Interviewer: What is the target, and where is the site?

Designer: The target is the ribonuclease VapC. The site is a mostly helical surface that mixes hydrophobic and acidic side chains.

Interviewer: The target sequence is: MVIDTSSLICILLGEPEAEQYAQRLAESEINVMSAVTWLETLLVITARRGDVGRESLAELLDLVGIVIVPVDAELAQIAYRAWLTYGKGRHPAGLNFGDCFSYALAKHRHEPLLFKGNDFSQTDILMTS

The starting minibinder, 63 residues long, is: MIREEVRKLFKLAKKNAKLAIKIGKKLAKKVGPNSKDYKLIQLFIFIVRRFYGVDDDDDDDDD

A model of the two together, with the target as the first chain:
């Protein structure tokens, strides 16, 4: 299962949906995210919670066993095509820079994406639920 | 199923986070660290400690 920033931030901040994302993470034996997604999550949680947020993210990644996948030119090219199709200012899905890499990794691996919100639901991505 | 028990613990945590964590820790010990349910319970404890104002210093009774 591929993990988007939005689902991890939901857990880190204890948002109402955190329970359902925790259940899906516990059920999945293999959880991955791209290095770009990992950086985006670091930036968001550090901006919200400082070093405590950064440490909480590291603990969460270790607890779940999330594998960070490197980004190569092939994955970046898939992310570019995702932006052409679903990108902000081009499609109602409005995928931003980080969203395109979560989408690209899920498409490349033929795996569902774990996310919060409506953006990816307006794409052709496989959902976990 | 452990999902239903954890769901009930999330509801309890909104009213009494320290009690919910205490029950969660006992449940984790019962299922053991090799159980698939252990990860879900540890994620529950992680979320409740961070969100409901139970900081790391107050919840070390089992350590």
């Amino acid at each position: 299962m591929v993990i988007d920033t939005s689902s991890l931030i939901c857990i880190l901040l204890g948002e109402p949906e955190a329970e359902q994302y925790a259940q899906r993470l516990a059920e999945s034996e293999i959880n991955v995210m791209s290095a770009v997604t990992w950086l985006e999550t670091l930036l968001v949680i550090t901006a919200r919670r400082g070093d405590v947020g950064r440490e909480s993210l590291a603990e969460l990644l270790d607890l779940v066993g999330i594998v960070i996948v490197p980004v190569d030119a092939e994955l970046a090219q898939i992310a570019y095509r995702a932006w052409l199709t679903y990108g902000k200012g081009r499609h109602p899905a409005g995928l931003n820079f980080g969203d395109c890499f979560s989408y690209a990794l899920a498409k490349h691996r033929h795996e569902p994406l774990l996310f919060k919100g409506n953006d990816f639901s307006q794409t052709d991505i496989l959902m976990t639920s | 199923m452990i999902r239903e028990e954890v769901r009930k613990l999330f509801k309890l945590a909104k009213k009494n986070a320290k009690l919910a964590i205490k029950i969660g820790k006992k449940l984790a010990k019962k299922v053991g660290p090799n159980s698939k349910d252990y990860k879900l319970i540890q994620l529950f404890i992680f979320i409740v400690r961070r969100f409901y104002g139970v900081d790391d210093d107050d919840d070390d009774d089992d350590d």

How are its mutants judged?

Designer: Each is compared with the reference, the best design so far. Every structure, and every gain, loss or lack of change, is a computational estimate rather than a measurement. Substitutions are always in the binder.

Interviewer: What about lysine in place of Arg3, in helix 1, with lysine in place of Gln42, in helix 3?

Designer: The starting design has no reliable placement, so its contacts are unknown. The pair is predicted to be neutral and is not kept. The mutant does settle into position, with Lys3 forming a salt bridge to target Glu27 and Lys42 against target Leu63.

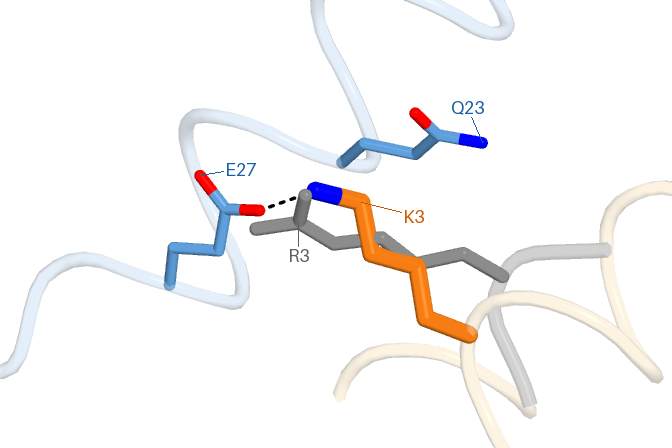
Lysine (orange) in place of Arg3 (gray), with target Gln23 and Glu27 in blue. Each close-up shows one of several predicted models, with close polar atoms joined by dashes; the discussion ignores those that don't recur across predictions.

Interviewer: And aspartate in place of Leu43 with isoleucine in place of Phe51, both in helix 3?

Designer: Again the original contacts are unknown. Predicted binding is weaker, and with neither design reliably placed, contacts cannot explain why.

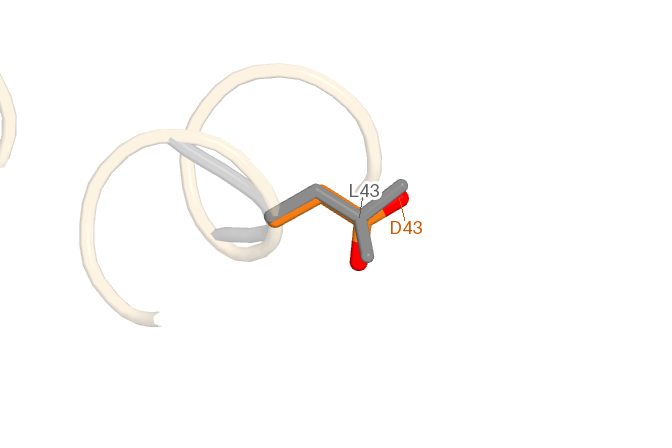
Aspartate in place of Leu43, with the old binder overlaid on the new pose.

Interviewer: What about tyrosine in place of Phe10, in helix 1?

Designer: Phe10 has no assignable partner. The substitution is expected to enhance affinity, and this mutant becomes the reference. It has a defined interface, with Tyr10 against target Glu19. The added hydroxyl may suit that polar neighbor.

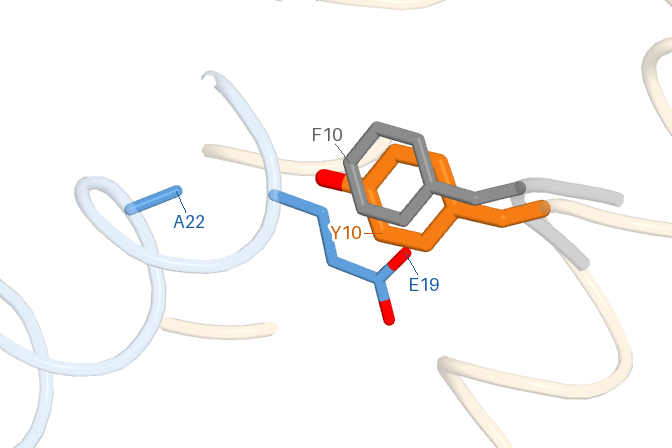
Tyrosine in place of Phe10, with target Glu19 and Ala22.

Interviewer: Then arginine in place of Tyr10, with leucine in place of Lys39, in helix 3?

Designer: Tyr10 touches target Glu19, while Lys39 lies against target Ala26 and Val64 and hydrogen-bonds to the latter's backbone. The pair is predicted to be deleterious, and placement becomes uncertain. Leucine's side chain cannot make that bond, though losing the ring may also matter.

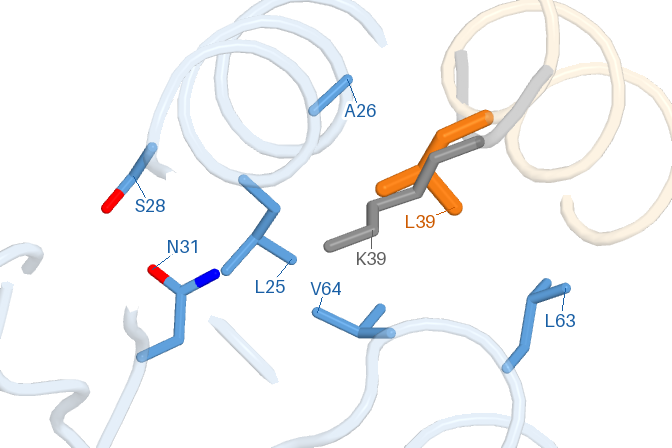
Leucine in place of Lys39, with target residues including Ala26, Leu63 and Val64.

Interviewer: How about glutamine in place of Arg50, in helix 3?

Designer: Arg50 hydrogen-bonds to target Ser56 and pairs with target Glu59. Predicted binding is about the same, so the reference stands. Gln50 keeps the Ser56 bond, touches target Leu12 and makes a backbone hydrogen bond with the target's Arg49, perhaps offsetting the lost salt bridge.

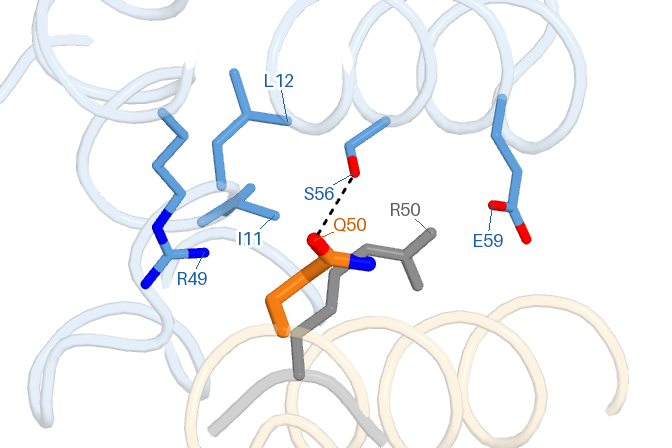
Glutamine in place of Arg50, with target Ile11, Leu12, Arg49, Ser56 and Glu59.

Interviewer: And tyrosine in place of Phe51?

Designer: Phe51 rests on target Gly14. The change is predicted to be neutral and is set aside. Tyrosine rests there too, its hydroxyl apparently finding no partner.

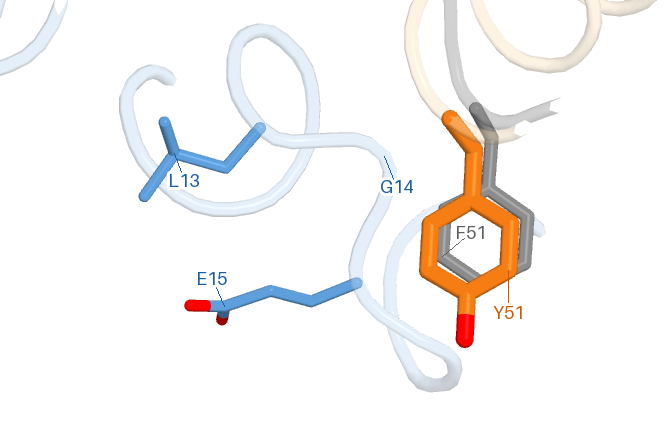
Tyrosine in place of Phe51, with target Leu13, Gly14 and Glu15.

Interviewer: What of tyrosine in place of Arg3, with aspartate in place of Phe46, in helix 3?

Designer: Arg3 touches target Gln23 and pairs with Glu27. Phe46 nestles among target Ile11, Leu12, Ser56, Glu59 and Leu60. This mutant is expected to reduce affinity greatly, and it cannot be placed reliably. Aspartate probably suits that greasy, partly acidic patch poorly, but the salt bridge is removed too, so neither substitution takes sole blame.

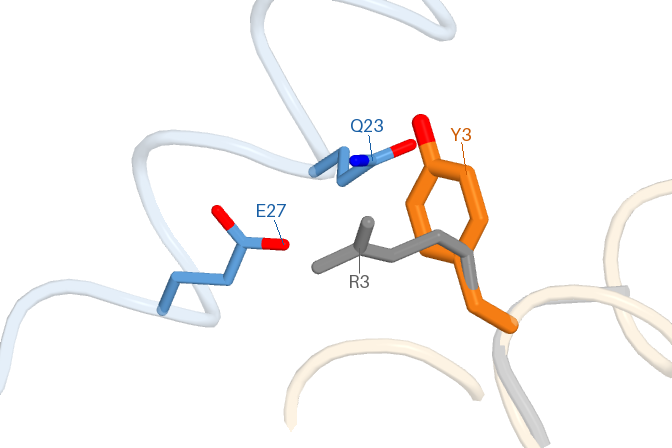
Tyrosine in place of Arg3, overlaid on the earlier pose, with target Gln23 and Glu27.

Interviewer: And alanine in place of Ile47, in helix 3?

Designer: Ile47 sits against target Ile11 and Ala18. Predicted binding is weaker, with no dependable pose. A methyl group is probably too short to fill that hydrophobic space.

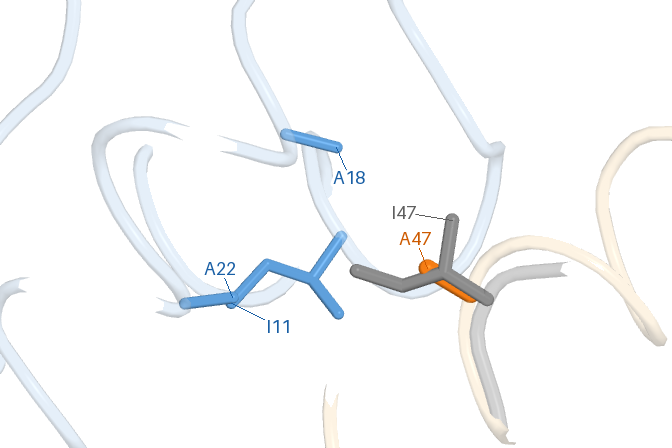
Alanine in place of Ile47, with target Ile11, Ala18 and Ala22.

Interviewer: What about aspartate in place of Arg7, in helix 1, with phenylalanine in place of Leu40, in helix 3?

Designer: Arg7 only grazes target Glu19 and Gln23, while Leu40 contacts target Gln23 and Ala26. The combination is predicted to be deleterious and leaves the pose unresolved. Repulsion between acids or crowding by the ring could be responsible.

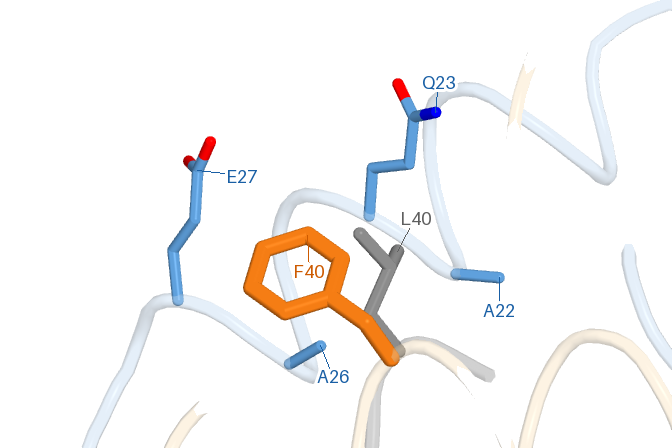
Phenylalanine in place of Leu40, with target Ala22, Gln23, Ala26 and Glu27.

Interviewer: And phenylalanine in place of Tyr10, with lysine in place of Gln42?

Designer: Tyr10 meets target Glu19, and Gln42 meets target Leu63. The pair is expected to reduce affinity, and placement is again uncertain. The earlier single substitution at position 10 suggests that the missing hydroxyl matters, though Lys42 may contribute.

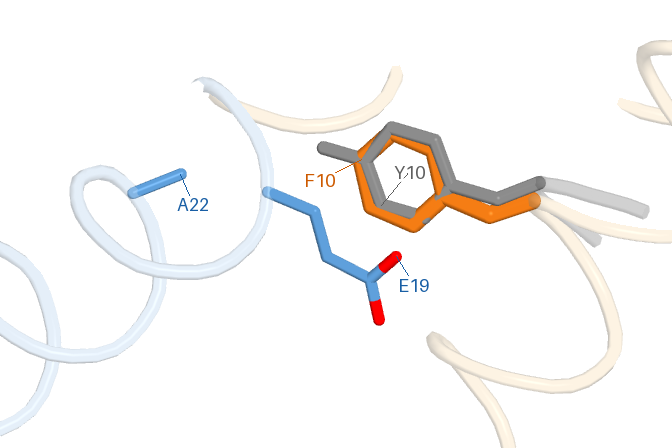
Phenylalanine in place of Tyr10, with target Glu19 and Ala22.

Interviewer: How about lysine in place of Arg3, with arginine in place of Phe51?

Designer: Arg3 engages target Gln23 and Glu27, and Phe51 covers target Gly14. Predicted binding is far stronger, and both substitutions enter the reference. Lys3 preserves the old contacts. Arg51 still covers Gly14 and adds hydrogen bonds to the target backbone at Gly14 and Glu15. Those bonds plausibly explain the gain, although neither substitution appears alone.

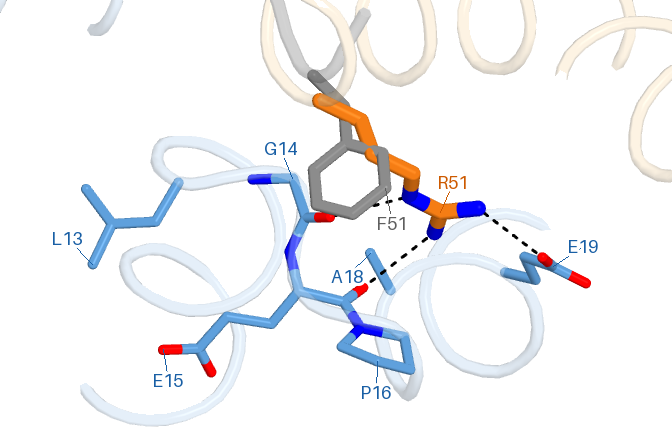
Arginine in place of Phe51, with target residues including Gly14, Glu15 and Glu19.

Interviewer: Then arginine in place of Glu5, in helix 1, with glutamine in place of Arg50?

Designer: Glu5 has no lasting target contact, while Arg50 engages target Ser56 and Glu59. The pair is predicted to be beneficial, giving a new reference. Arg5 also lacks a steady partner, and Gln50 touches target Leu12. Elsewhere, binder Arg51 gains contact with target Glu19, and binder Phe46 loses contact with target Leu63. Gln50 alone is neutral in the earlier reference, so the gain may reflect Arg5's charge complementing an acidic target, or the new neighbor at 51.

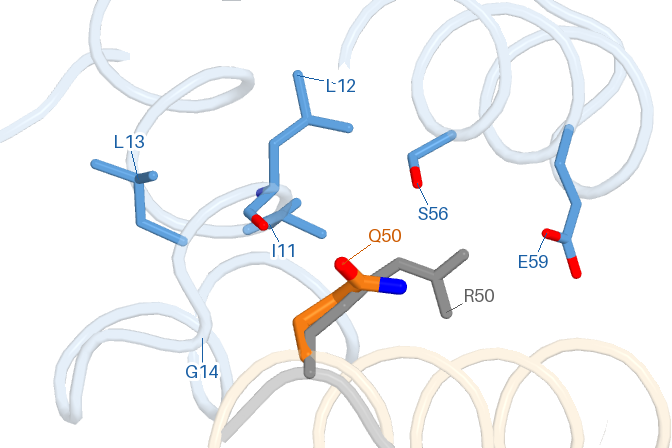
Glutamine in place of Arg50, with target residues including Leu12, Ser56 and Glu59.

Interviewer: What about leucine in place of Ile23, in helix 2?

Designer: Ile23 makes no consistent target contact. Affinity is expected to stay about level, and the reference stands. Leucine is chemically similar and finds no partner either.

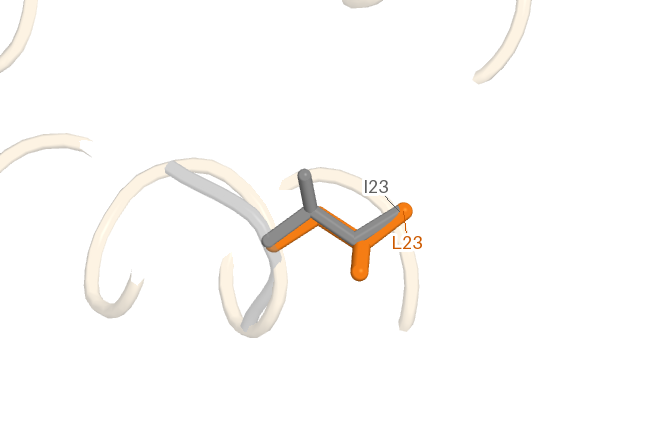
Leucine in place of Ile23, with no target residue near enough to draw.

Interviewer: And lysine in place of Tyr10?

Designer: Tyr10 lies against target Glu19. Predicted binding is weaker, even though Lys10 forms a salt bridge with that glutamate. Binder Ile47 trades target Ile11 for Glu19, and binder Arg51 stops resting against Glu19. The new charge pair may not repay the disturbed packing.

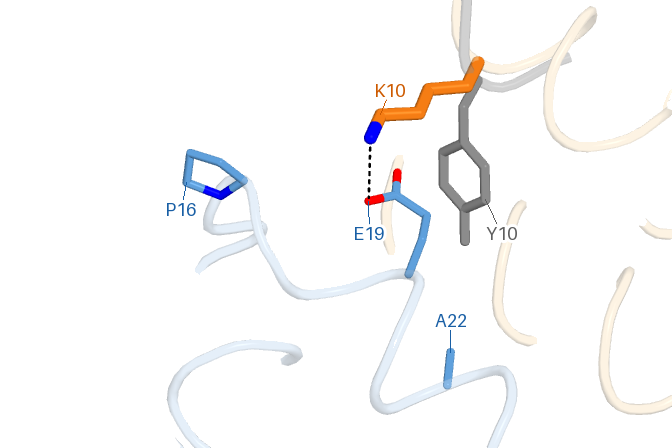
Lysine in place of Tyr10, with target Pro16, Glu19 and Ala22.

Interviewer: What of asparagine in place of the binder's Arg49, in helix 3, with phenylalanine in place of Arg51?

Designer: Arg49 pairs with target Glu59. Arg51 bonds to the target backbone at Gly14 and Glu15 and forms a salt bridge with Glu19. The mutant is predicted to be strongly deleterious. Asn49 has no stable partner, and Phe51 merely covers Gly14. Binder Phe46 regains target Leu63, and binder Gln50 trades target Leu12 for Ser56. These shifts probably cannot replace the lost salt bridges and backbone bonds.

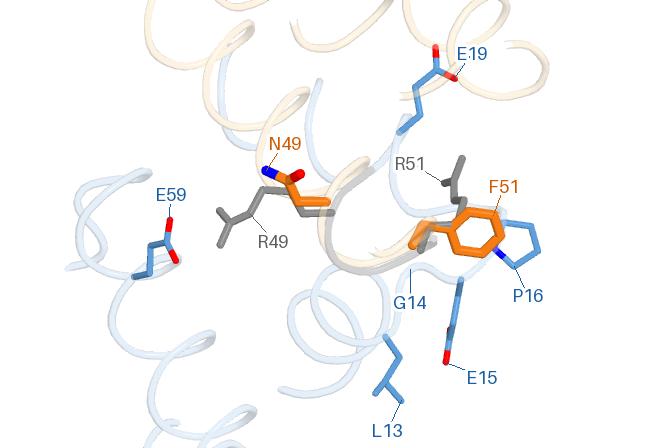
Phenylalanine in place of Arg51 and asparagine in place of Arg49, with target residues including Gly14, Glu15, Glu19 and Glu59.

Interviewer: How about proline in place of Ala17, in helix 2, with leucine in place of Gly32, in a loop?

Designer: Neither original residue steadily touches the target. The pair is predicted to be neutral and is not kept. The replacements find no partners either. Binder Lys36 gains contacts with target Ala26 and Glu27, while binder Lys39 and Arg51 lose packing against target Val64 and Glu19, respectively. These shifts may cancel.

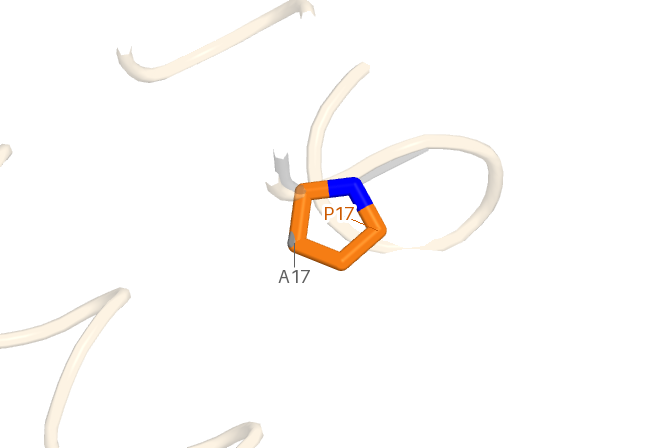
Proline in place of Ala17, with no target residue near enough to draw.

Interviewer: And proline in place of Arg51?

Designer: Arg51 holds target Gly14, Glu15 and Glu19. The substitution is expected to reduce affinity sharply. Pro51 only brushes the target's Arg49, and the binder's own Arg49 loses its salt bridge to target Glu59. Proline cannot donate hydrogen bonds and may also distort helix 3.

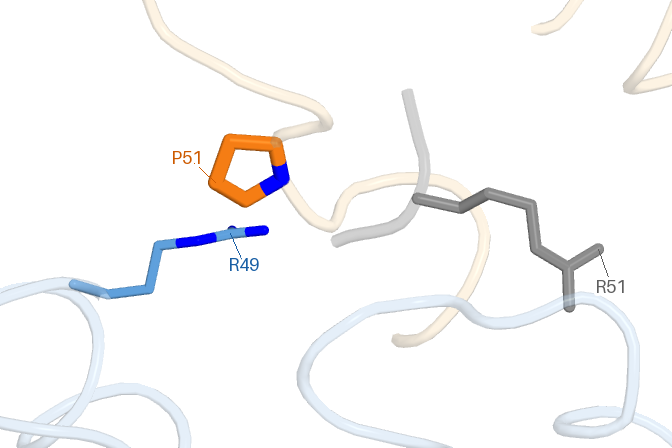
Proline in place of Arg51, with target Arg49 and the old binder overlaid on the new pose.

Interviewer: Which design is best overall?

Designer: The one carrying Lys3, Arg5, Tyr10, Gln50 and Arg51. Its predicted binding is far stronger than the starting design's, and its interface is modelled with confidence. Its sequence is: MIKERVRKLYKLAKKNAKLAIKIGKKLAKKVGPNSKDYKLIQLFIFIVRQRYGVDDDDDDDDD

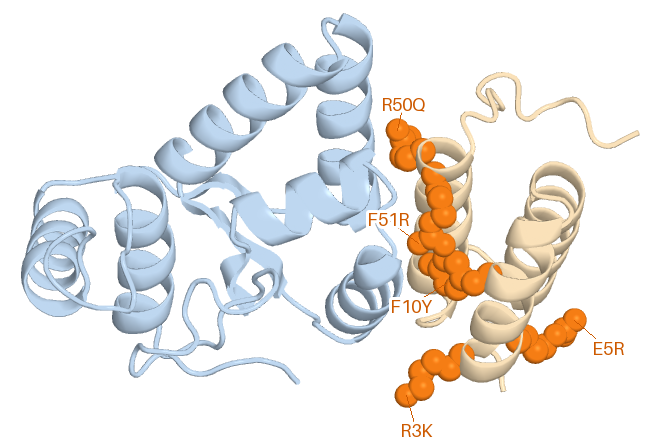
The final complex, with the target pale blue, the binder pale orange and side chains that differ from the start as orange spheres.

Interviewer: What does this target want from a binder?

Designer: The predictions favor a hydrophobic face on helix 3. Phe46 sits by target Ile11, Leu12 and Leu60, Ile47 by target Ile11 and Ala18, Leu43 by target Ala22, Leu63 and Val64, and Leu40 by target Gln23 and Ala26.

Around that face, they favor long, positive side chains: Arg51 for the target's Gly14–Glu15 backbone and Glu19, Arg49 for target Glu59, Lys3 for target Glu27, and Lys39 for the target's Val64 backbone. Binder position 10 does best with tyrosine, while position 50 accepts glutamine or arginine.

They disfavor shrinking Ile47, lysine at 10 and proline at 51. Acidic residues on the hydrophobic face also look unfavorable, though that evidence comes only from paired substitutions.